Designing a minibinder for an MmcQ/YjbR family protein

A phenylalanine juts from a loop of the target, an MmcQ/YjbR family DNA-binding protein from Bacteroidota, and two helices of an 84-residue minibinder gather around its ring.

The target sequence is: MSPAETLYHQIAAELPDAVESKMFGAKCLKAPNGKALAMYWKDCMVFKLTGDAAAAALSLDGAQVFTPMDNRPMNGWILVPFDYAERWKGLAEEALAYVRQIEK

The binder starts as: SSEEIRRLVDQIMDVQMRIYRVEKGPNGSEEELERLVRELFELLERLEEASGDPKQFEKGLEFLADLHEGEANYEEFVESVPNQ

That ring is the target's Phe24. A second target loop presents Pro68, Met69, Arg72 and Met74, and several lysines border the site. Each mutant makes one change to the binder and is compared with the working design, the best so far. Structures and outcomes alike are computed, with each verdict resting on a predicted interface rather than an assay.

1. Does changing phenylalanine 57 to methionine strengthen the binder's hold on the target? No, predicted binding gets weaker. Phe57, in the binder's third helix, lies against the target's Met69 and Arg72. The mutant cannot be placed reliably, but a flexible chain may be a poor substitute for a broad ring.

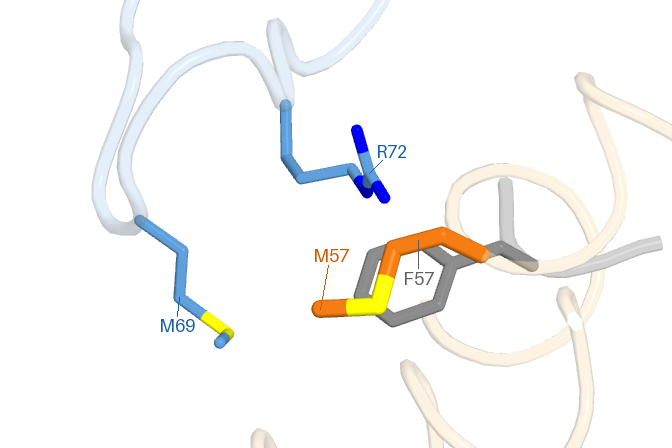
Phenylalanine 57 to methionine, with the old side chain gray, the new one orange, and the target's Met69 and Arg72 blue. The close-ups each come from a single predicted structure, whose polar contacts are dashed; the text counts only contacts that most of the models share.

2. Is the binder improved by changing glutamate 48 to leucine? It appears not; modelled binding worsens sharply. Glu48, in the binder's second helix, forms a salt bridge with the target's Arg72. No trustworthy pose emerges, though leucine's inability to pair with that charge is a likely cause.

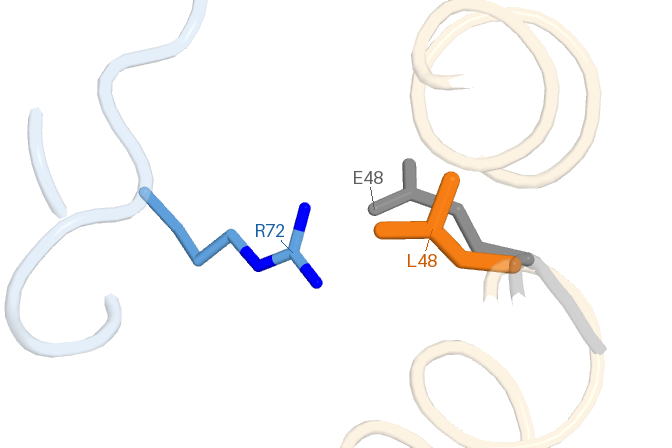
Glutamate 48 to leucine, laid onto the earlier design's pose beside the target's Arg72.

3. Does changing aspartate 66 to isoleucine give better affinity than the working design has? No, predicted affinity is poorer. Asp66 ends the binder's third helix, touching the target's Lys35 and pairing with its charge. The mutant's placement is uncertain, but giving up the salt bridge probably matters.

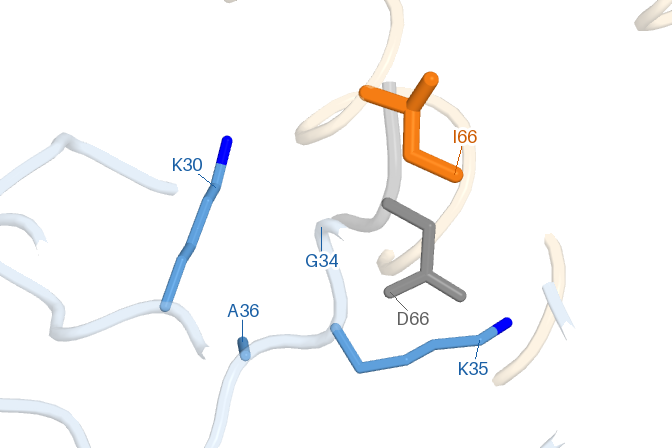
Aspartate 66 to isoleucine, with the target's Lys30, Gly34, Lys35 and Ala36.

4. Should you expect a change of phenylalanine 57 to glutamine to boost binding? No, expect a steep decline. There is no dependable pose to inspect, but a polar amide presumably cannot cover the target's Met69 and Arg72 as the ring does.

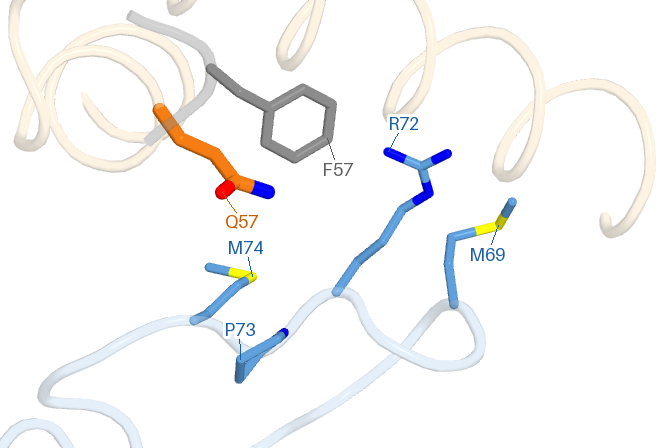
Phenylalanine 57 to glutamine, with the target's Met69, Arg72, Pro73 and Met74.

5. If you change leucine 61 to methionine, is the complex more or less stable? It is predicted to be more stable, and this becomes the working design. The third-helix side chain keeps its contacts with the target's Phe24 and Met74 and adds Pro68, suggesting that a longer, unbranched chain fits better. The binder's Phe57, Glu58 and Glu62 also gain contacts with the target's Pro68, Asn75 and Met74, respectively, while binder Glu45 leaves target Met69.

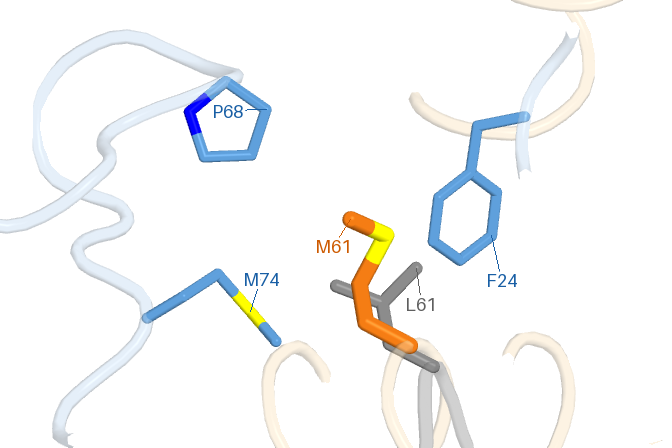
Leucine 61 to methionine, with the target's Phe24, Pro68 and Met74.

6. Does changing valine 37 to asparagine tighten the binder's grip? No, computed binding gets much weaker. Val37, in the binder's second helix, rests on the target's Phe24. The new pose is unreliable, but a polar group is probably costly to bury beside that ring.

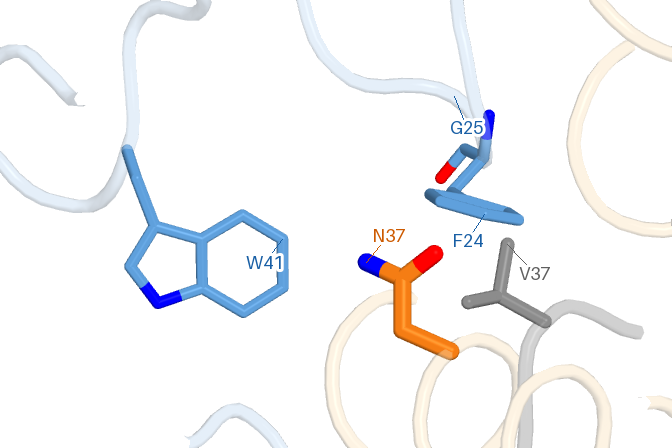
Valine 37 to asparagine, with the target's Phe24, Gly25 and Trp41.

7. Is the binder improved by changing phenylalanine 41 to glutamine? It appears not; predicted binding worsens. This second-helix ring spans the target's Phe24, Pro68 and Met69, whereas glutamine reaches only Met69. Neighbouring contacts go too, including binder Val37 against target Phe24, so the ring seems to support packing across both loops.

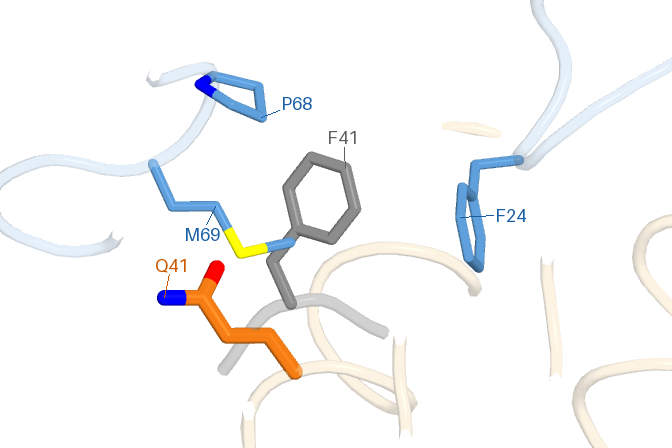
Phenylalanine 41 to glutamine, with the target's Phe24, Pro68 and Met69.

8. Does changing alanine 65 to phenylalanine give better affinity? No, modelled affinity is far poorer. Ala65, in the binder's third helix, nestles against the target's Met23 and Phe24, and its backbone hydrogen-bonds to target Lys30. Phenylalanine adds contact with target Trp77 but loses that bond, perhaps because its bulk prevents a close approach.

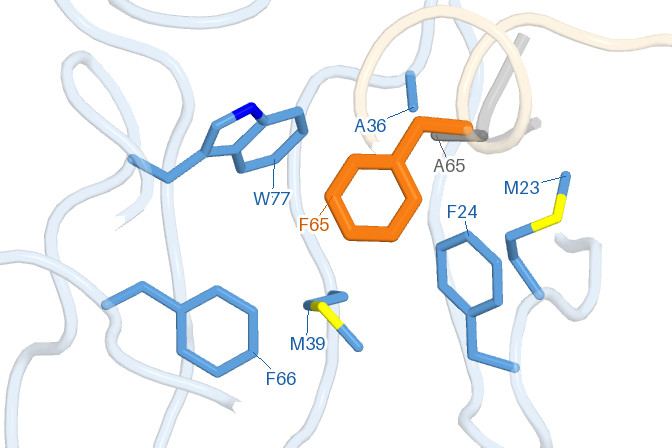
Alanine 65 to phenylalanine, among target residues including Met23, Phe24 and Trp77.

9. Should you expect a change of glutamate 58 to asparagine to boost binding? No, expect a decline. From the binder's third helix, Glu58 touches the target's Met74 and hydrogen-bonds to its Asn75. Asparagine trades both for a bond to the backbone of target Pro73, apparently a poor exchange.

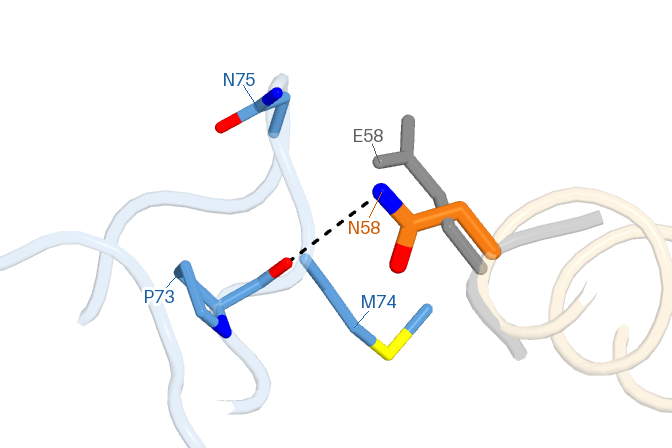
Glutamate 58 to asparagine, with the target's Pro73, Met74 and Asn75.

10. If you change glutamate 45 to proline, is the complex more or less stable? It is about equally stable in the prediction, so the working design stands. This second-helix position loses its salt bridge to the target's Arg72 but still touches it, and gains target Met69. Since proline also tends to strain helices, the tie suggests that this bridge is dispensable.

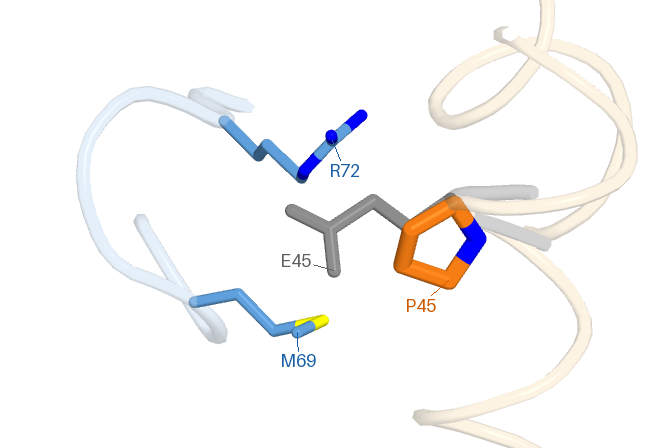
Glutamate 45 to proline, with the target's Met69 and Arg72.

11. Does changing glutamate 49 to aspartate strengthen the binder's hold? Yes, it strengthens predicted binding, and the change is kept. Glu49, in the binder's second helix, only grazes the target's Arg72, while aspartate forms a salt bridge with it. The shorter chain seems to place the same charge better. Binder Glu45 also regains target Met69, and binder Phe57 reaches target Met74.

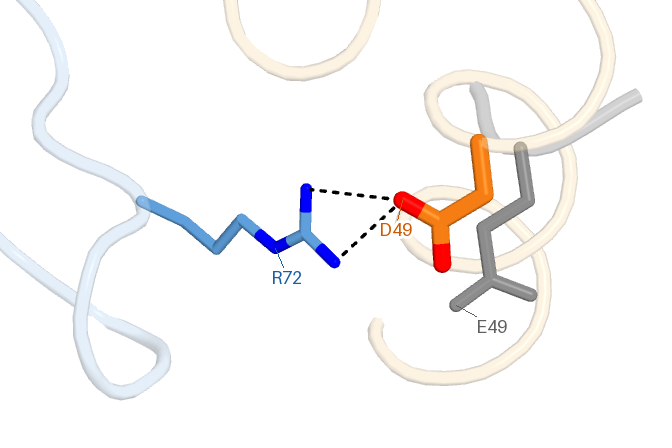
Glutamate 49 to aspartate, with the target's Arg72.

12. Is the binder improved by changing glutamate 45 to aspartate? It appears not; computed binding worsens greatly. Aspartate keeps the salt bridge to the target's Arg72 but no longer lies against that residue, and binder Phe41 loses target Met69. Poorer packing and aspartate's low preference for helices may both contribute.

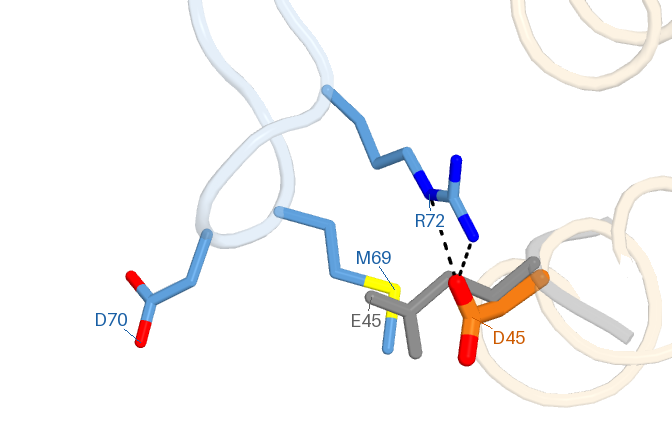
Glutamate 45 to aspartate, with the target's Met69, Asp70 and Arg72.

13. Does changing phenylalanine 57 to glutamine give better affinity now that the binder carries Met61 and Asp49? No, predicted affinity is again far poorer. The ring by now touches the target's Pro68, Met69, Arg72 and Met74. The mutant has no credible pose, and the gains elsewhere apparently cannot replace that packing.

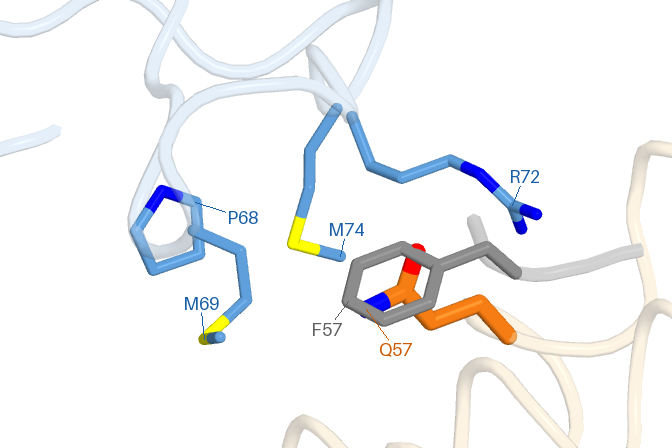
Phenylalanine 57 to glutamine, with the target's Pro68, Met69, Arg72 and Met74.

14. Should you expect a change of glutamate 45 to alanine to boost binding? Yes, a boost is predicted, and alanine joins the working design. It still touches the target's Met69 and Arg72, giving up only the salt bridge. With the binder's Glu48 and Asp49 already pairing with that arginine, a small, helix-friendly residue may be worth more than another acid.

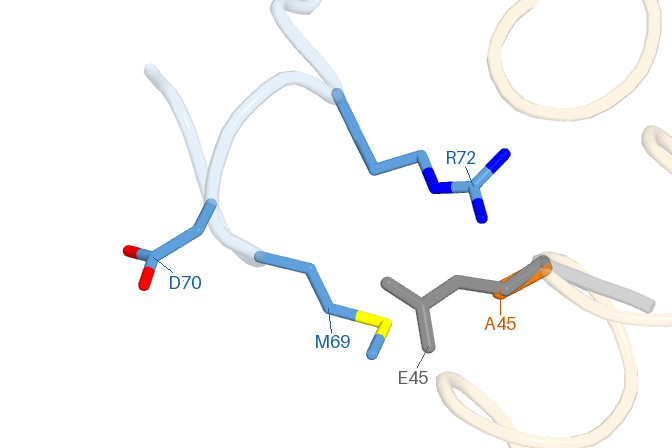
Glutamate 45 to alanine, with the target's Met69, Asp70 and Arg72.

15. If you change alanine 45 to lysine, is the complex more or less stable? The modelled complex is less stable. Lysine keeps contact with the target's Met69 and Arg72, but brings a positive charge close to the arginine, which probably repels it.

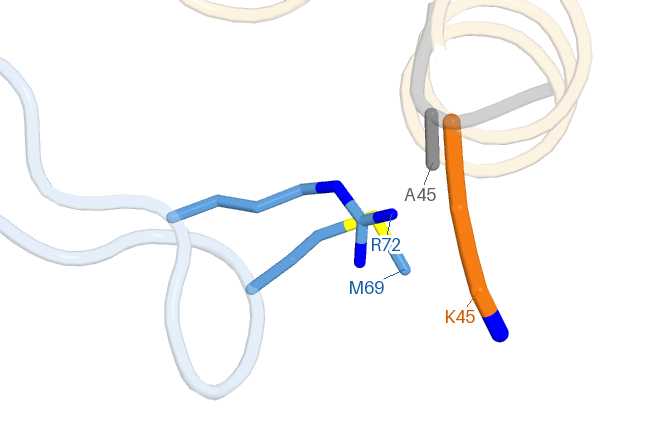
Alanine 45 to lysine, with the target's Met69 and Arg72.

16. Does changing alanine 45 to methionine strengthen the binder's hold? No, predicted binding gets weaker. Methionine touches the same target residues, Met69 and Arg72, so the contacts do not explain the decline. A long, flexible chain may simply cost more to hold in place.

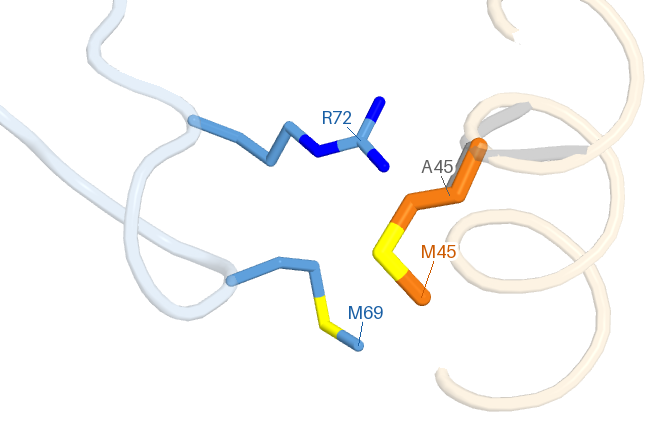
Alanine 45 to methionine, with the target's Met69 and Arg72.

17. Is the binder improved by changing glutamate 42 to arginine? It appears not; computed binding hardly moves, and glutamate stays. Either side chain only brushes the target's Met69 from the binder's second helix, which probably explains why reversing the charge matters so little.

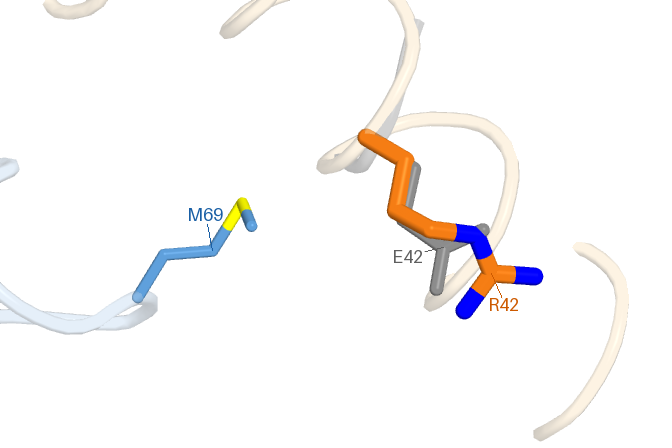
Glutamate 42 to arginine, with the target's Met69.

18. Does changing glutamate 58 to serine give better affinity than the working design has? Yes, predicted affinity is better, and serine is kept. It gives up the target's Met74, as does binder Phe57, but settles against target Asn75 and hydrogen-bonds to its backbone. The earlier asparagine mutant loses both target residues, so engaging Asn75 seems to be what counts here.

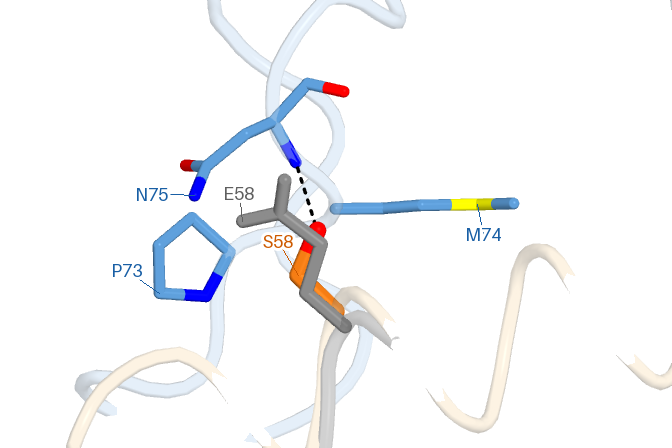
Glutamate 58 to serine, with the target's Pro73, Met74 and Asn75.

The best design overall combines leucine 61 to methionine, glutamate 49 to aspartate, glutamate 45 to alanine and glutamate 58 to serine. It is predicted to bind far better than the starting design, and its interface is modelled with confidence.

Its sequence is: SSEEIRRLVDQIMDVQMRIYRVEKGPNGSEEELERLVRELFELLARLEDASGDPKQFSKGMEFLADLHEGEANYEEFVESVPNQ

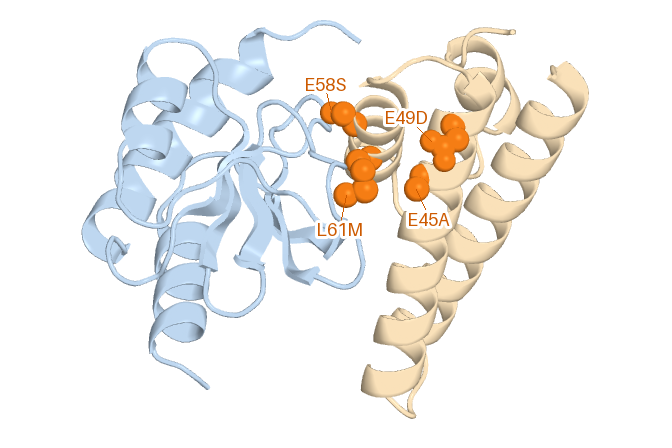
The whole final complex, with the target pale blue, the binder pale orange, and side chains that differ from the start as orange spheres.

Against this target, the predictions favor a nonpolar binder surface over Phe24 and the loop carrying Pro68, Met69 and Met74. On the binder, that means valine at 37, aromatic rings at 41 and 57, and methionine at 61. A small alanine at 65 completes the patch, with its backbone bonded to the target's Lys30.

Around that patch, they favor well-placed polar groups: binder Glu48 and Asp49 for the target's Arg72, binder Asp66 for its Lys35, and binder Ser58 for the backbone of its Asn75. Binder position 45 does best with small, uncharged alanine. The binder changes they disfavor are polar amides at 37, 41 or 57, methionine in place of the ring at 57, bulk at 65, nonpolar replacements for the acids at 48 and 66, asparagine at 58, and aspartate, lysine or methionine at 45.